Designing a helical minibinder against an archaeal hemerythrin domain

An arginine on one helix of the target stands out in this site, its long, positively charged side chain offering both a partner for acids and a surface to lean on. The target is a hemerythrin HHE cation binding domain-containing protein from Euryarchaeota, and the binder has 74 residues. All structures and binding effects here are predictions from modelled interfaces, not measurements.

Target sequence: MGQNILDLLRREHVKVLSQLDELQRRGISDRAEKYNQMKNNLLPHMAGEERVFYPRLGERGLHDLVAASREEHTAIRALIDRLNSIPPTDEDSWVRLIPDLREAMRSHLDREEKTVFEATRERLDNAELLHIGDRFEEAKGKAHLRPLR

Starting binder: MSDEEIIHEALRNVIDYMIYLAKNPDNISKKDLRKFLKQIEKLQRMMKASPDPEEPLLIMLQKQYNRIKRLLRR

In silico complex, binder last:
């Protein structure tokens, strides 16, 4: 049962935002593990988009939209890199800084789901969307077994 | 605020402006463009002063800087 790429991405977006909402709270148990779980969803998600989804859009004349999305990913990774330096026990810093990542992600995902997805539907039919979905899932499976490089 | 927290906030501000520009490429006021340019310059200075600068981020920031300069000239 394959799913088209847009439905897959939308569901992963909901999951990551839910994980970021949880990470914003005080008193959560095992913040370090929950943060790693969020990264294990988000980082393969972004890599899969960059390796599988975005190239297909570039082939269909959407180079500017793709370039913007790639630049947003670069900045989001930079936020993650900064958070990685915060000790897991420093709750005040986490509660203050996670909202920045969450808001950056929300803004990025809003643009992607409204602008990028609309442009995708205008240029790709359902069969191709299903094929890209299959390739996206395959790429993420390889990322879990071997880091993307 | 620590140096890392200051950089983190500046980066979030830059990301917000990047996304806003991507949504509104033709309808951005010069006042907003100048504000964004200042945020880019601030983050560039902080990253260049860092002992471990992130080259992909610096490249992306320079592209955004150049884009805004072009938009201000129209």
């Amino acid at each position: 049962m394959g799913q088209n790429i847009l439905d897959l991405l939308r569901r992963e977006h909901v999951k990551v935002l839910s994980q970021l909402d949880e990470l914003q709270r005080r008193g959560i148990s095992d913040r370090a593990e929950k943060y790693n779980q969020m990264k294990n969803n988000l980082l393969p998600h972004m890599a899969g988009e960059e390796r599988v989804f975005y190239p297909r859009l570039g082939e269909r004349g959407l180079h500017d939209l793709v370039a913007a999305s790639r630049e947003e990913h670069t900045a989001i990774r930079a936020l993650i890199d900064r958070l990685n330096s915060i000790p897991p026990t420093d709750e005040d810093s986490w509660v203050r800084l996670i909202p920045d990542l969450r808001e950056a992600m929300r803004s990025h995902l809003d643009r992607e789901e409204k602008t990028v997805f609309e442009a995708t539907r205008e240029r790709l039919d359902n069969a191709e969307l299903l094929h890209i979905g299959d390739r996206f899932e395959e790429a993420k499976g390889k990322a879990h077994l071997r880091p993307l490089r | 605020m620590s140096d890392e927290e200051i950089i983190h906030e500046a980066l979030r501000n830059v990301i917000d402006y990047m996304i806003y520009l991507a949504k509104n490429p033709d309808n951005i006021s010069k006042k907003d463009l100048r504000k964004f340019l200042k945020q880019i310059e601030k983050l560039q200075r902080m990253m260049k002063a860092s002992p471990d600068p992130e080259e992909p981020l610096l490249i992306m920031l320079q592209k955004q800087y150049n884009r805004i300069k072009r938009l201000l000239r129209r």

The arginine is the target's R82, which initially pairs with binder E4 and E54. Binder helix 1 supplies most of the interface, laying L11 and I15 over the target's A75, A78 and L79, while helix 3 reaches toward target E71. Each candidate is built on, and compared with, the best design so far, called the parent. Substitutions always refer to the binder.

H8K + M60E underperforms the starting design by a wide margin in silico. In helix 1, H8 nestles among target L79, R82, L83, L97 and D100, while M60 in helix 3 rests on E71 and A75. The candidate has no reliable pose. Lysine near R82 and glutamate near E71 could each meet charge repulsion.

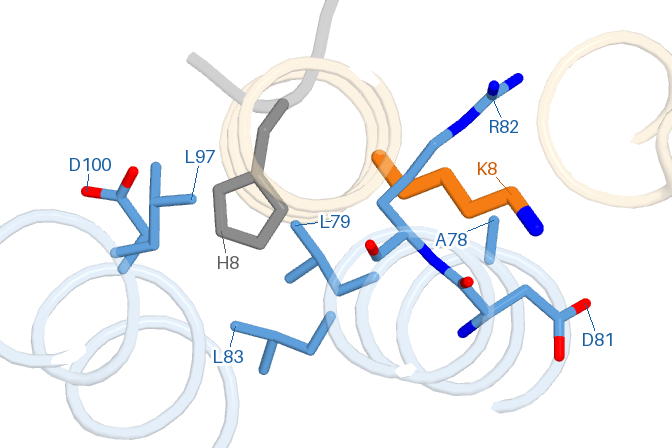
H8K laid onto the parent's pose near target L79, R82, L97 and D100, with the old side chain gray, the new one orange and target residues blue. Only one of the repeated predictions is pictured each time, with dashes for its possible hydrogen bonds; the text counts only contacts that most of the models share.

E5F + Q64H is less likely to bind, by the model. Phenylalanine gives up E5's salt bridge to target R96 and finds no lasting contact, while histidine only grazes E71, to which Q64 hydrogen bonds. The binder shifts, gaining a salt bridge from R12 to target E103 but pulling H8 off L79, R82 and L97.

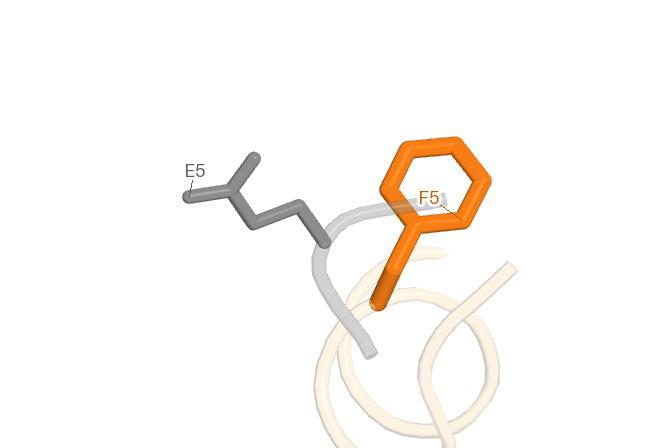
E5F with the old binder laid onto the new pose, where no target residue is near enough to draw.

M60L + K63Y, both in helix 3, also underperforms in silico. The parent's M60 lies against target E71 and A75, and K63 just brushes E71. A branched leucine and a bulky tyrosine may fit this edge poorly, but no dependable pose emerges to show it.

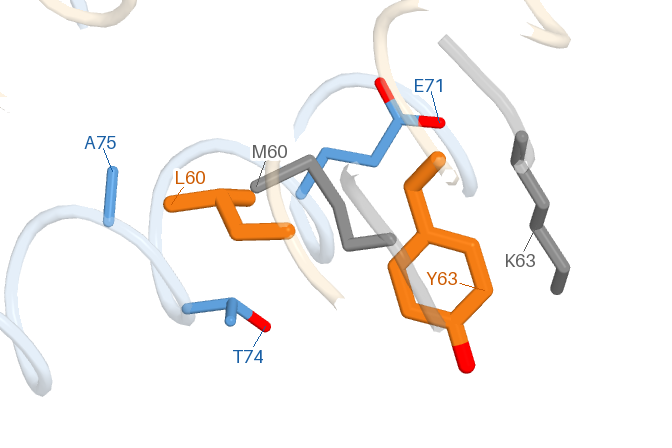
M60L + K63Y beside target E71, T74 and A75.

With M18S alone, the model finds binding much less likely. M18 extends from helix 1 across target E71 and E72, and with serine the binder has no convincing placement. Even charged residues have nonpolar stems, which methionine can cover and serine is probably too short to reach.

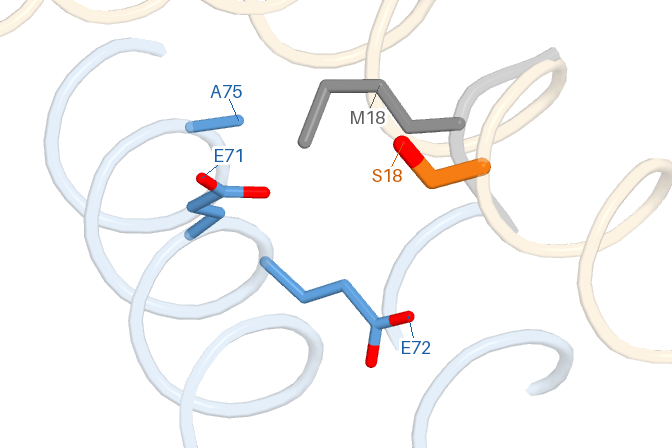
M18S laid onto the parent's pose near target E71, E72 and A75.

L11M + I15F falls far below the parent in silico. L11 sits on target A78 and L79, and I15 on A75, L79 and A104, at the nonpolar center of the site. The model cannot settle the candidate there, perhaps because longer or bulkier side chains hold the helices apart.

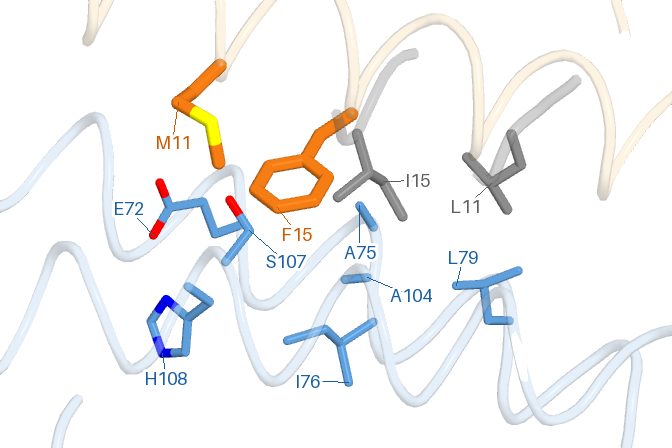
L11M + I15F near target A75, I76, L79 and A104.

L57I outperforms the parent in silico. Leucine at this helix 3 position touches only target A78, whereas isoleucine spreads over T74, A75 and A78, although binder M47 loses contact with R82. Branching nearer the backbone seems to suit this shallow patch of small side chains. L57I is carried forward.

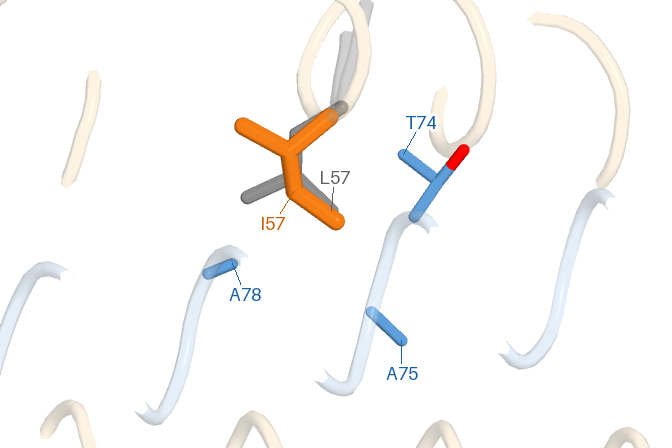
L57I against target T74, A75 and A78.

H8D + E55P is much less likely to bind than the new parent, by the model. H8 now hydrogen bonds to target D100 and the backbone of L79, while also touching R82 and L97. E55, early in helix 3, has no stable contact. The candidate yields no trustworthy pose, which could reflect the lost histidine, proline's backbone constraint, or both.

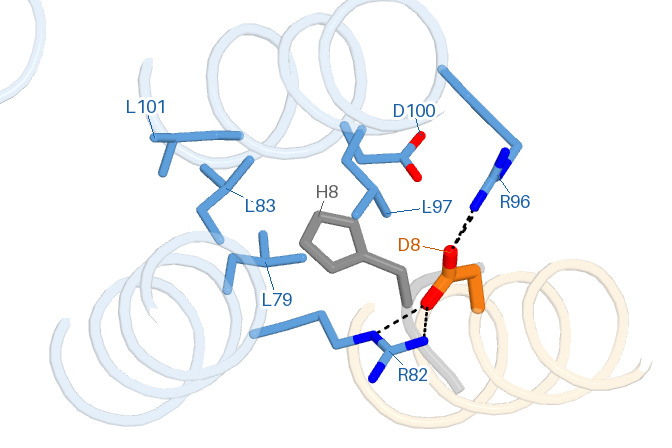
H8D among target L79, R82, R96, L97 and D100.

For E9N + Q64H, the result is a large underperformance in silico. In helix 1, E9 only skims target D100 and asparagine makes no steady contact, while H64 retains the hydrogen bond to E71. These small differences do not explain the drop.

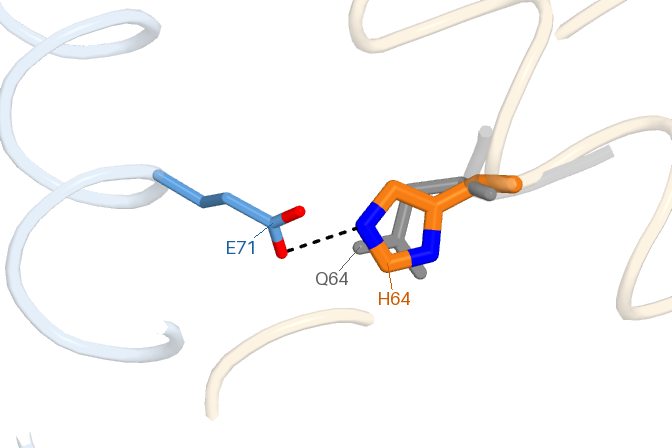
Q64H next to target E71.

The model rates E5M + M18R far less likely to bind. Methionine cannot keep E5's salt bridge with target R96, and arginine puts a charge where M18 covers E71 and E72. Arginine might seem a natural partner for those glutamates, but no credible pose appears.

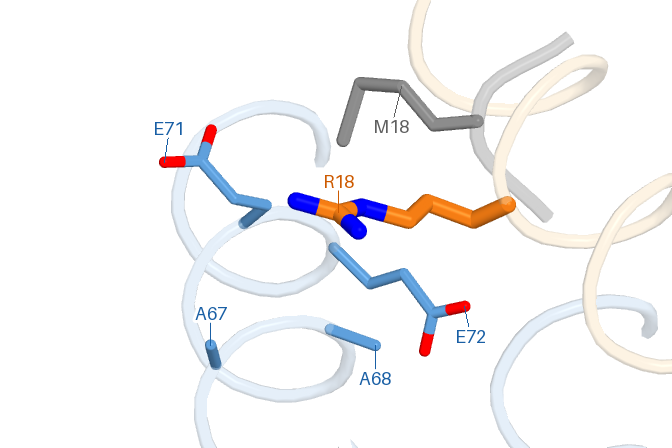
M18R near target A67, A68, E71 and E72.

E5W + H8D underperforms heavily in silico. It removes both E5's salt bridge to target R96 and H8's hydrogen bonds to L79 and D100, and the binder's placement becomes uncertain. Losing neighboring anchors together may be more than this end of helix 1 tolerates.

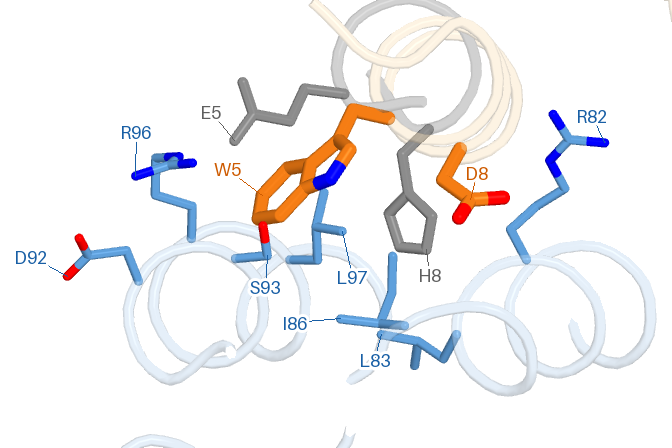
E5W + H8D laid onto the parent's pose near target R82, I86, R96 and L97.

E4Q + M18R leaves the binder far less likely to bind, by the model. Glutamine neutralizes the charge that pairs E4 with target R82, and M18 again gives way beside E71 and E72, with no reliable pose resulting. Neither candidate isolates M18R, but together with M18S they suggest that methionine's nonpolar reach is useful.

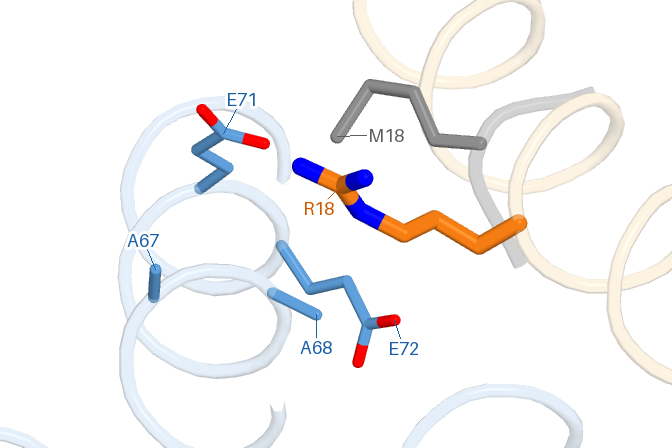
M18R laid onto the parent's pose beside target A68, E71 and E72.

H8D + E54Y outperforms the parent by a wide margin in silico. D8 trades histidine's hydrogen bonds for salt bridges to target R82 and R96, and still touches L97. In the loop before helix 3, E54 has no lasting contact in this parent, whereas Y54 leans on R82. The binder shifts, bringing M18 onto T74 and A75 and E4 near the like-charged D90, while I7 leaves R82 and L11 leaves A78.

An acid between two arginines and a ring against one of them make chemical sense. Yet H8D fares badly alongside E55P or E5W, so its value appears to depend on its companions, and E54Y is not tested alone. Both substitutions are carried forward.

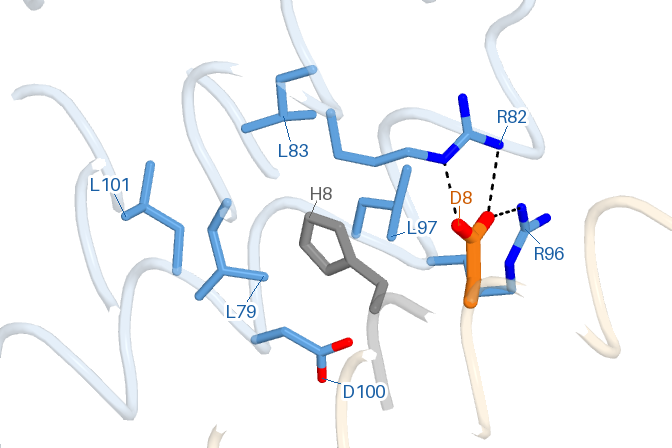
H8D with target R82, R96, L97 and D100.

By the model, I15V + K23Q is more likely to bind. Valine keeps isoleucine's contacts with target A75 and L79, while binder L11 gains L79 and I19 gains A75. Late in helix 1, K23 hydrogen bonds only to S107, but Q23 bonds to E72 and to both the side chain and backbone of S107, and rests on R111. A neutral amide can donate and accept hydrogen bonds, and valine may allow closer seating. The pair joins the parent.

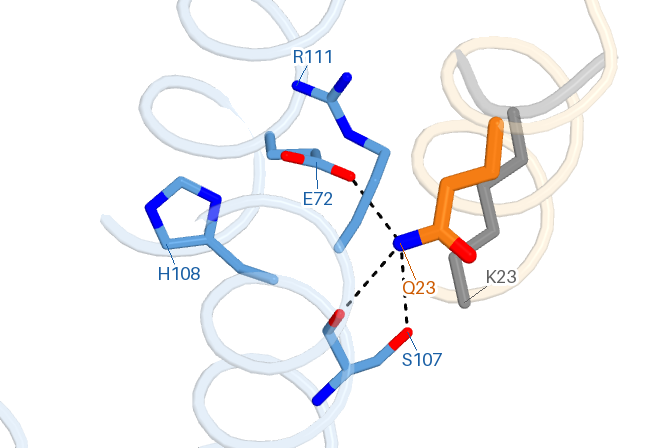
K23Q among target E72, S107, H108 and R111.

Q23K + I57L, which restores two starting residues, underperforms in silico. Lysine keeps a hydrogen bond to target S107 and touches R111, but loses the bonds to E72 and the S107 backbone. L57 adds A78 to the D81 and R82 contacts that I57 makes in this pose. The lost hydrogen bonds are a plausible cause, though leucine may contribute.

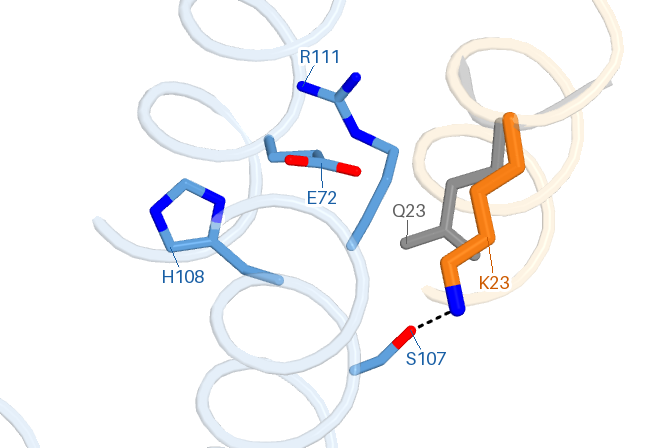
Q23K near target E72, S107, H108 and R111.

E4K + P56E performs about level with the parent in silico. Lysine removes the like-charge pairing of E4 with target D90 but only grazes R82 and R96. In helix 3, glutamate loosens P56's contact with D81, and binder Y54 slips off R82. Gains and losses may cancel, and the parent stays.

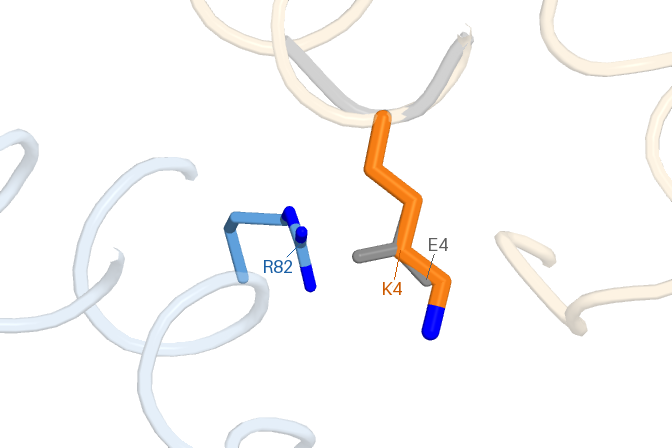
E4K beside target R82.

With E55P + K63S, binding is less likely, by the model. Neither E55 nor its replacement holds on to the target. S63 reaches target T74, where K63 has no steady contact, but binder M60 loses its own hold on that threonine.

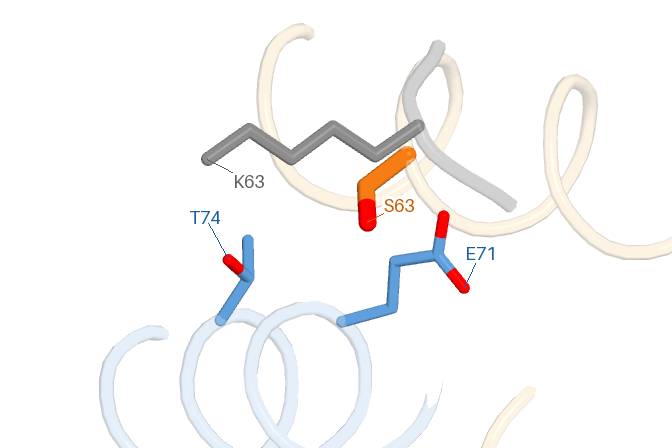
K63S with the old binder laid onto the new pose, near target E71 and T74.

E5Q + L11R trails the parent badly in silico. Glutamine forfeits E5's salt bridge to target R96, and arginine replaces the leucine lying on L79 and R82. No dependable pose forms. A positive charge on a nonpolar patch beside R82 is probably costly, although the two effects cannot be separated.

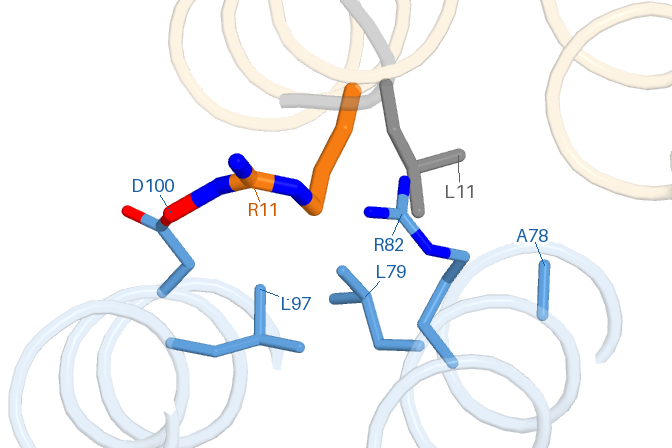
L11R near target A78, L79, R82 and L97.

E55P on its own underperforms the parent in silico. Position 55 again makes no lasting target contact, yet M60 comes off target T74, just as it does with E55P + K63S. Proline may act indirectly by altering how helix 3 begins.

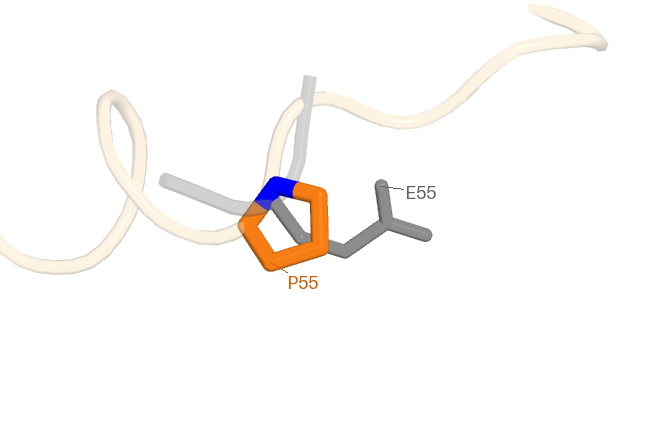
E55P, with no target residue close enough to draw.

The best design overall carries H8D + I15V + K23Q + E54Y + L57I. It has a confidently modelled interface and far outperforms the starting binder in silico.

Best design: MSDEEIIDEALRNVVDYMIYLAQNPDNISKKDLRKFLKQIEKLQRMMKASPDPYEPILIMLQKQYNRIKRLLRR

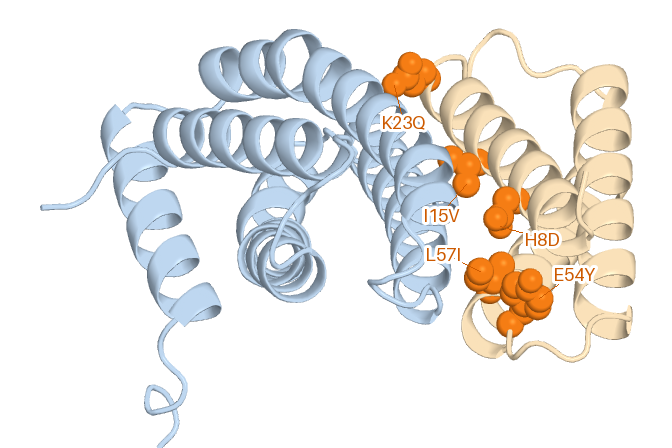
The whole final complex, with the target pale blue, the binder pale orange and side chains that differ from the start as orange spheres.

Around target R82 and R96, the predictions favor acids at binder positions 5 and 8, with D8 accompanied by Y54 against R82. Over the central patch of T74, A75 and L79, they favor nonpolar side chains: L11, a compact V15, M18, I19 and M60, with I57 alongside on D81 and R82. The rim suits polar partners, with neutral Q23 bonding to target E72 and S107, R12 pairing with D100, and Q64 and R67 meeting E71.

The predictions disfavor serine at 18 and proline at 55, each tested alone. On weaker evidence from paired substitutions, they also argue against removing the acid at 5, placing arginine at 11 or 18, adding bulk at 15, or putting histidine at 64.